Side-chain replacements in a nanobody designed against 14-3-3 zeta

The target was 14-3-3 protein zeta from Neoptera: MSVDKEELVQRAKLAEQAERYDDMAAAMKAVTETGVELSNEERNLLSVAYKNVVGARRSSWRVISSIEQKTEGSERKQQMAKEYREKVEKELREICYDVLGLLDKYLIPKASNAESKVFYLKMKGDYYRYLAEVATGETRNAVVDDSQKAYQDAFEISKSKMQPTHPIRLGLALNFSVFYYEILNSPDKACQLAKQAFDDAIAELDTLNEDSYKDSTLIMQLLRDNLTLWTSDTQGDADEAQEGGDN

The starting binder was a nanobody (VHH): EVQLVESGGGLVQPGGSLTLSCAASGFSLSNQPVAWYRQAPGKKRELVAGILFDDITKYMDSVKGRFTISRDNAKNSVYLQMNSLRAEDTAVYYCATPILNRPRNVEYAEYLWGQGTLVTVSS

Co-folded model of the target and the binder:
């Protein structure tokens, strides 16, 4: 007996409440694979699920990488950390390509409005950025270019079709600025992008409504905090990379 | 320990005034967005007013012209001056501000809420 979409969405909600994010992602992947455009609720469930699934690996990777660097004086311990880091990297890449596959095959082609298209293109930029965090050499160059193109496409649509105070437009600007800072090592461009997004939102605060007030002001706070951090602490910032407003 | 504490609620007649206070401890409200919300019995919590970056203010239509939000950095406090009060203003009033629990590892930020102060407008 096949499970219908309404049951799968309910499974995802239960899995979220139980903090079982692998189950949540599997359910929302199955919803996505029906080929029917996701509602805003379903879109957010999918995003939350995979953010948590990949987030666990990103967090583990950072911890293991730090241990690997700190054990340079012990060849045996460093080799063990390297092998474990490579295991986590493999899991992280599999998750990222799973999401990118859903984005390319189902989500982006079915997006019927600017908001959904910007959301999914931002998500594509995000997951290529996560790949870039662990890649080296020519592989890194390729995923960096893919990330930048997805963010740029989303950015152009968001500026032409969405208000500056829209939380999705603000969140895109936040993550794109983090991409410039952490991946491209371009702090001037990161600050320029974050500042412009913040200033544009301030100029049109009358477009904030009750439904988006908290989300928009939260992301504006993150933009400002990143600007403060990036302009006052230039040493070591890349090692303490932040992902404000993720998804 | 970081917290927000509301005060100044009470019983007031229609047409009266109250001043609510939102005091922060453990962190600075300087140039922080601060919002007042209210929740009447049986209703959803709703935005009332906000004071944003550079003290730019936003008011919902139901309170515009009657309520004024302001900031006093020396007292680390935000105030809501409520004039021309009506029965429909009866609610528990909360202040809230975004706060970063780990600034260098901004995986998410949360809103910090006070415990609320009751305003009753009744003849």
């Amino acid at each position: 007996m096949s499970v219908d979409k309404e049951e799968l969405v309910q499974r995802a909600k239960l899995a979220e409440q139980a903090e079982r994010y692998d189950d949540m992602a599997a359910a929302m992947k199955a919803v996505t694979e029906t080929g029917v455009e996701l509602s805003n609720e379903e879109r957010n469930l999918l995003s939350v699920a995979y953010k948590n699934v990949v987030g666990a690996r990103r967090s583990s990777w950072r911890v293991i990488s730090s241990i690997e660097q700190k054990t340079e004086g012990s060849e045996r311990k460093q080799q063990m950390a390297k092998e474990y880091r490579e295991k986590v990297e493999k899991e992280l890449r599999e998750i990222c390509y799973d999401v990118l596959g859903l984005l390319d095959k189902y989500l982006i082609p079915k997006a019927s409005n600017a908001e959904s298209k910007v959301f999914y293109l931002k998500m594509k930029g995000d997951y290529y950025r996560y790949l870039a965090e662990v890649a080296t050499g020519e592989t890194r160059n390729a995923v960096v270019d893919d990330s930048q193109k997805a963010y740029q496409d989303a950015f152009e649509i968001s500026k032409s079709k969405m208000q500056p105070t829209h939380p999705i437009r603000l969140g895109l600007a936040l993550n794109f600025s983090v991409f410039y800072y952490e991946i491209l090592n371009s702090p001037d461009k990161a600050c320029q992008l974050a500042k412009q997004a913040f200033d544009d939102a301030i100029a049109e605060l009358d477009t904030l409504n009750e439904d988006s007030y908290k989300d928009s002001t939260l992301i504006m706070q993150l933009l400002r905090d990143n600007l403060t951090l990036w302009t006052s602490d230039t040493q070591g910032d890349a090692d303490e990379a932040q992902e404000g407003g993720d998804n | 320990e970081v917290q927000l504490v509301e005060s100044g609620g009470g019983l007031v007649q229609p047409g009266g005034s109250l001043t609510l206070s939102c005091a922060a401890s453990g962190f600075s409200l300087s140039n922080q967005p601060v919002a007042w919300y209210r929740q009447a019995p049986g209703k959803k919590r709703e935005l009332v007013a906000g004071i944003l970056f550079d003290d730019i203010t936003k008011y919902m239509d139901s309170v515009k012209g009657r309520f004024t939000i302001s900031r006093d950095n020396a007292k680390n406090s935000v105030y809501l001056q409520m004039n021309s009060l009506r029965a429909e203003d009866t609610a528990v009033y909360y202040c809230a501000t975004p706060i970063l629990n780990r600034p260098r590892n901004v995986e998410y930020a949360e809103y910090l809420w006070g415990q609320g102060t009751l305003v009753t407008v009744s003849s």

The site lay mainly on helices spanning target residues F198 to L229, where hydrophobic side chains mingled with polar and charged ones. Numbering here is sequential along each chain and follows no antibody scheme. The binder's CDR2 placed L52, F53 and I56 on a patch that included target F198, I202, L205 and M220. CDR1 met target Y213, Q221 and R224, framework L47 rested on target E210 and Y213, and CDR3 lay along the target from K214 to L222. Every statement about binding below derives from a computed assessment of a predicted structure, and nothing was measured.

Trial 1. P98→H, in CDR3, was predicted to boost binding. The proline had rested against target Q221, whereas the histidine lay on target L218. The nanobody shifted, bringing its L52 against target T217, while its Y37 left target K214 and its Y111 lost a hydrogen bond to target T217. The new seating apparently outweighed those losses, and the variant became the running best.

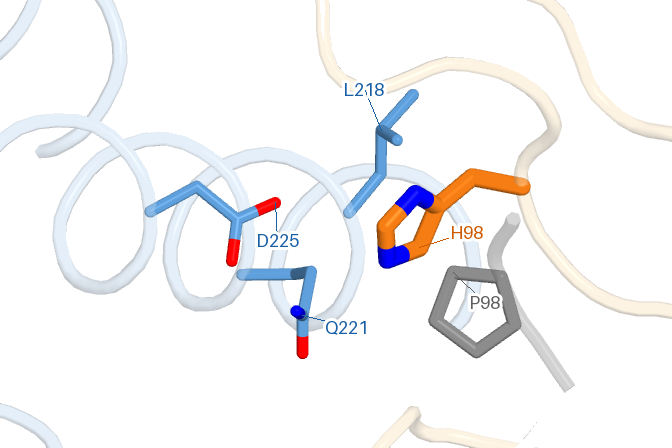
P98→H beside target L218, Q221 and D225, with the old side chain in gray, the new one in orange and target residues in blue. Throughout, dashed lines are the polar contacts of just the one model drawn; the description keeps to bonds found in a majority of the models.

Trial 2. H98→D, at the same position, made the nanobody far less likely to bind, by the model. Histidine had covered target L218, but with aspartate the complex could not be placed reliably. A short, charged side chain is costly to strip of water and probably made a poor neighbor for leucine. H98 was retained.

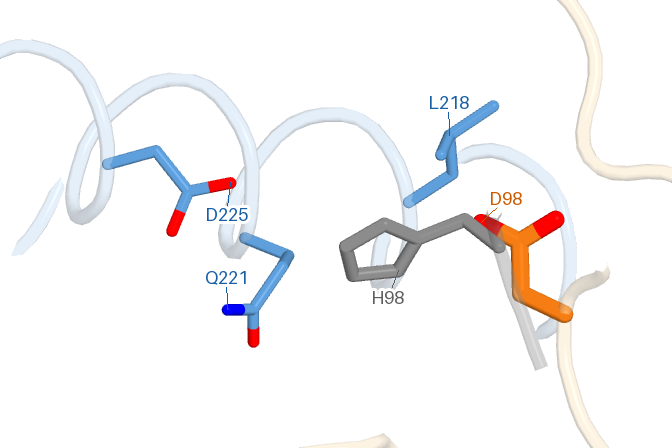
H98→D with target L218, Q221 and D225.

Trial 3. Further along CDR3, V106→P made binding more likely, by the model. In the running best the valine no longer had a consistent partner, whereas proline settled against target L222 and G244 as the nanobody shifted again. Its ring offers a compact nonpolar surface and restricts the backbone, either of which may have helped seat the loop. The replacement was carried forward.

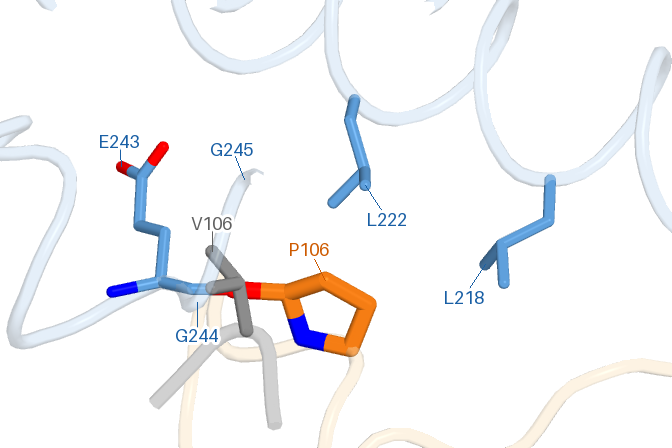
V106→P near target L218, L222 and E243 to G245, with the old binder laid onto the new pose.

Trial 4. The CDR1 replacement S28→T left predicted binding essentially unchanged. Neither serine nor threonine made lasting contact with the target, so the added methyl group presumably had nothing to act on. The running best kept S28.

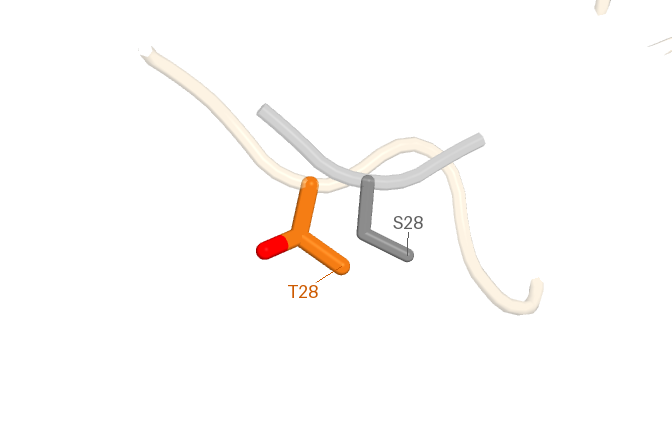
S28→T, with no target residue close enough to be drawn.

Trial 5. Together, N31→Y and Q32→T in CDR1, D54→E in CDR2 and Y111→Q in CDR3 were predicted to diminish binding greatly. Position 31 lost its faint contact with target R224, and position 32 still only grazed target Q221. The longer E54 formed a salt bridge with target R224, while Q111 lay against target K214, as tyrosine had, and added a hydrogen bond. Binder H98, however, lost its hydrogen bond to that lysine's backbone. This may have mattered, but no single replacement could be blamed, and none was kept.

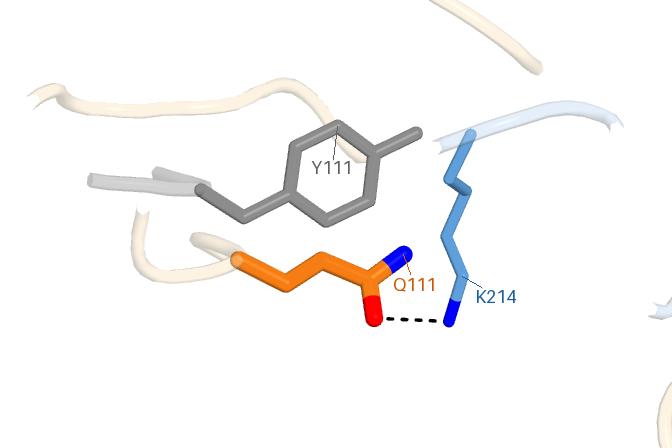
Y111→Q beside target K214.

Trial 6. With Y111→E alone, the nanobody was less likely to bind, by the model. Glutamate preserved the packing on target K214 and added a salt bridge, and binder L100 and R104 gained contacts with target L222 and N226, respectively. Yet binder H98 again lost its bond to the backbone of target K214. The aromatic ring may have supported CDR3 in a way that charge pairing could not, and Y111 stayed.

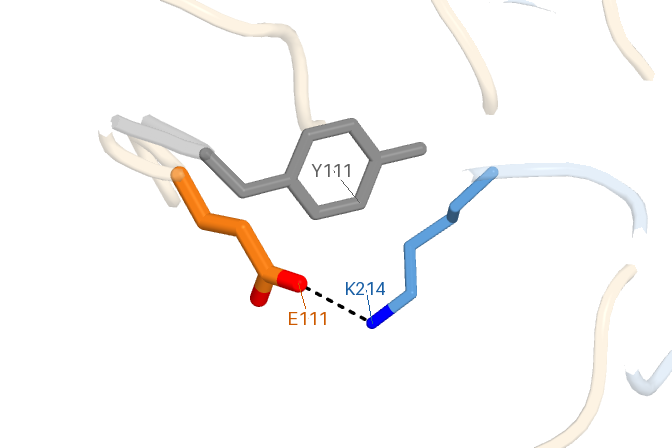
Y111→E beside target K214.

Trial 7. A charge reversal in CDR2, D54→R, was predicted to diminish binding. Aspartate had only brushed target R224, whereas arginine formed a salt bridge with target D199. Binder Q32, F53 and L100 also gained contacts with target Q221, I202 and L222, respectively. These gains did not explain the outcome, and the replacement was dropped.

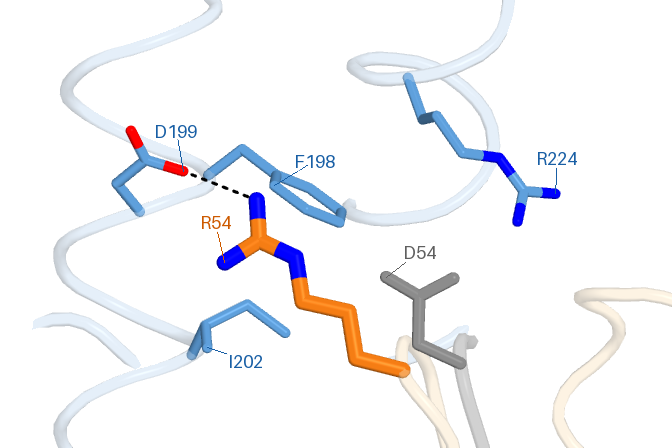
D54→R among target F198, D199, I202 and R224.

Trial 8. Combining Q32→I in CDR1 with N101→G, P103→E and Y108→D in CDR3 was predicted to boost binding. Isoleucine packed against target Q221, which glutamine had scarcely reached. The three CDR3 positions had no stable target contact before or after, but binder H98 gained a hydrogen bond to the backbone of target L218, and binder L100 met target L222. Closer CDR1 packing or an indirect adjustment of CDR3 could have been responsible. All four replacements entered the running best.

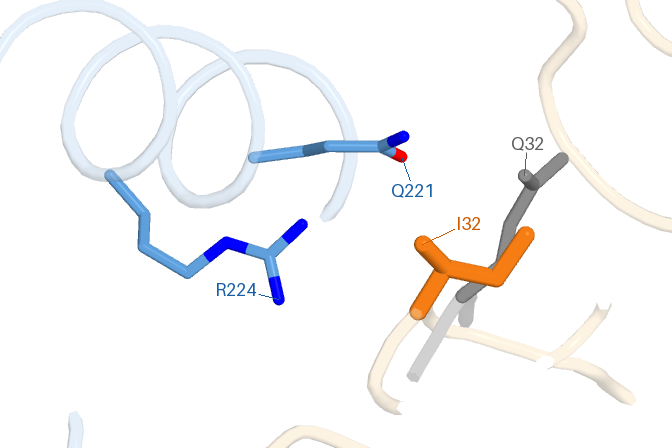
Q32→I with target Q221 and R224.

Trial 9. The CDR3 replacements H98→P, R104→L, N105→D and P106→V left the nanobody much less likely to bind, by the model. H98 had hydrogen-bonded to target T217 and the backbone of target K214 and L218, and P106 had lain on target L222, G244 and G245. Binder R104 and N105 had made only glancing contacts. The variant had no dependable modelled placement and was discarded. Undoing two earlier gains was a plausible cause, particularly as proline cannot donate hydrogen bonds, although the four effects were not separated.

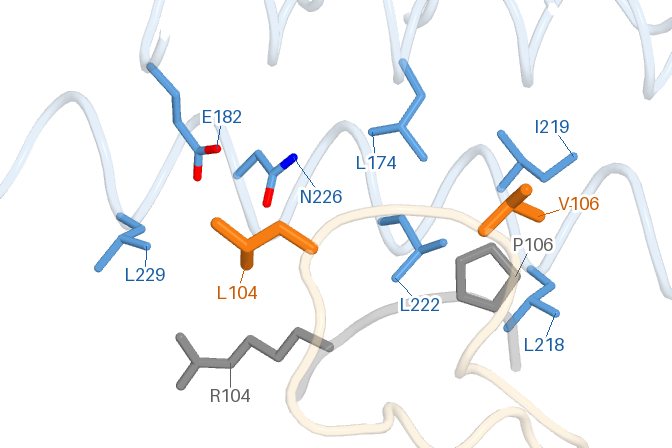
P106→V and R104→L, with target residues including L218, L222, N226 and L229.

Trial 10. By the model, G50→W in CDR2 made binding less likely. Glycine had just reached target Y213, and tryptophan packed against both that residue and target L208. Meanwhile, binder H98 lost its hydrogen bonds to target K214, T217 and L218. The bulky ring may have gained local contact by nudging CDR3 out of register with the helix. Glycine was kept.

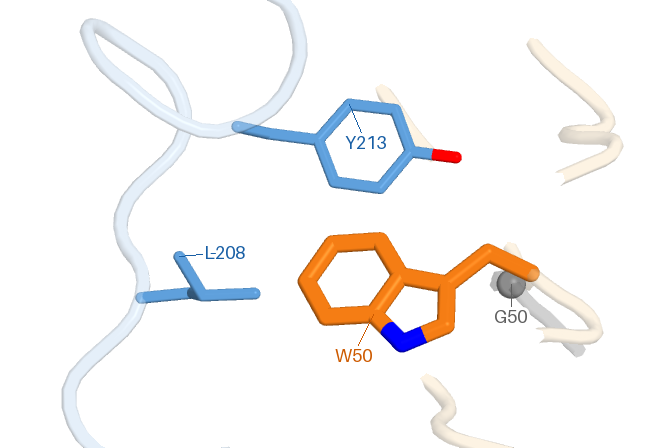
G50→W next to target L208 and Y213.

Trial 11. V34→P in CDR1, with H98→F, E103→D and N105→D in CDR3, was predicted to diminish binding sharply. Phenylalanine lay on target L218 and Q221 but could not supply histidine's side-chain hydrogen bonds. Position 34 lost its light touch on target Y213, position 103 remained without a partner, and D105 met target K51. Despite some new contacts elsewhere, binder I32, P33 and A35 lost their packing on target Q221, T217 and Y213, respectively. Both loops thus appeared disturbed, and the set was not adopted.

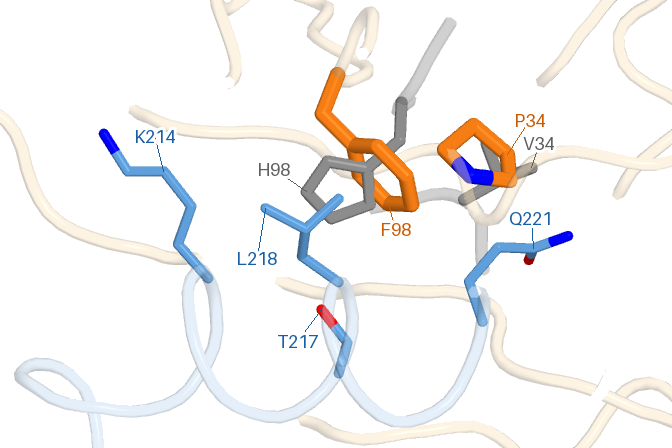
H98→F and V34→P with target K214, T217, L218 and Q221.

Trial 12. After A35→L in CDR1, binding was far less likely, by the model. Leucine rested on target Y213 just as alanine had, but binder H98 lost its hydrogen bonds to target T217 and the backbone of target L218. The space beside the tyrosine probably suited a methyl group, with the larger side chain displacing the neighboring interface. A35 remained.

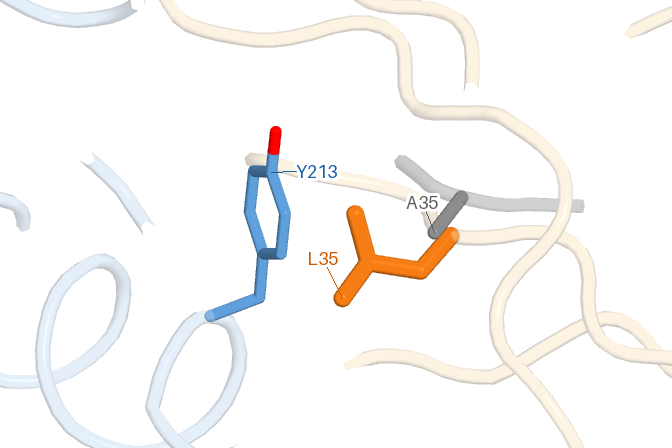
A35→L against target Y213.

Trial 13. P106→L in CDR3 was predicted to diminish binding. Proline had touched target L222, G244 and G245, whereas leucine turned to target L218 and I219. Since valine had also fared less well than proline, hydrophobicity alone seemed insufficient, and the ring's shape or rigidity probably mattered. The running best kept P106.

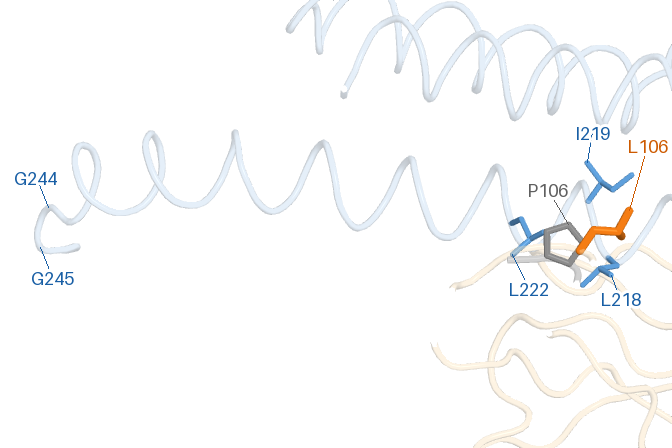
P106→L among target L218, I219, L222, G244 and G245.

Trial 14. A variant carrying L52→Y in CDR2 and E103→A, N105→S and P106→Y in CDR3 was much less likely to bind, by the model. L52 had packed against target L205 and P106 against target L222, G244 and G245, while the other two positions had made little or no contact. No reliable arrangement emerged from which to read new contacts. The tyrosines may have crowded their sites, but neither was tested alone. All four replacements were set aside.

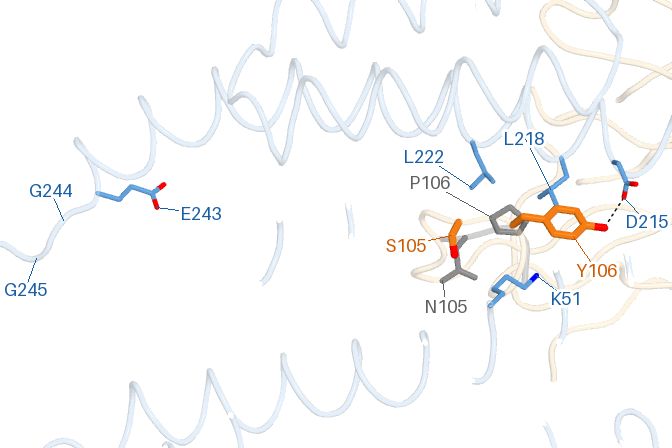
P106→Y and N105→S, with target residues including K51, L218, L222 and G244.

Trial 15. In CDR3, E107→W was predicted to diminish binding severely. Glutamate had lain against target K51 and formed a salt bridge with it, whereas the tryptophan variant could not be docked with any certainty. Loss of the complementary charge, the added bulk or both could account for this, and E107 was retained.

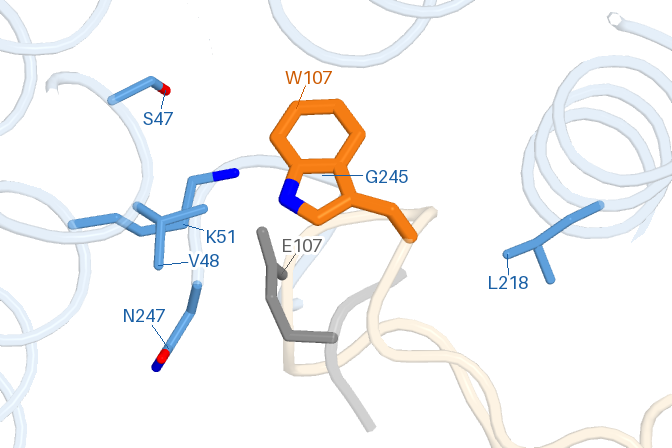
E107→W near target S47, V48, K51 and L218, with the variant laid onto the earlier design's pose.

The best design overall emerged from trial 8 and was far more likely to bind than the starting nanobody, by the model, with a confidently predicted interface. It carried Q32→I, P98→H, N101→G, P103→E, V106→P and Y108→D.

Its sequence was: EVQLVESGGGLVQPGGSLTLSCAASGFSLSNIPVAWYRQAPGKKRELVAGILFDDITKYMDSVKGRFTISRDNAKNSVYLQMNSLRAEDTAVYYCATHILGRERNPEDAEYLWGQGTLVTVSS

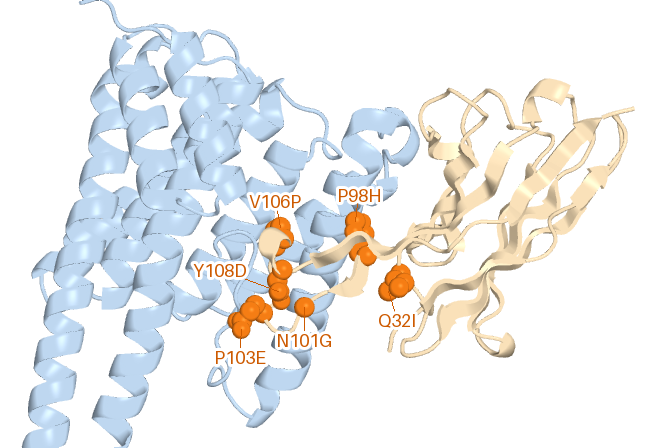
The final complex, with the target in pale blue, the binder in pale orange and side chains that differ from the start as orange spheres.

The predictions favored a binder seated closely along the target helix from Y213 to L222. The clearest preferences were histidine at binder position 98, combining packing with hydrogen bonds around target K214, T217 and L218, and proline at 106, against target L222. They also favored keeping glutamate at 107 opposite target K51, tyrosine at 111 on target K214, and small residues at 35 and 50 beside target Y213. Nonpolar binder residues L47, L52, F53, I56, L100 and A109 supplied further packing, as did I32, although none was tested individually. The changes to avoid, by the model, were added bulk at 35, 50 or 107, aspartate at 98, and new salt bridges or packing gained at the expense of the hydrogen bonds of binder H98.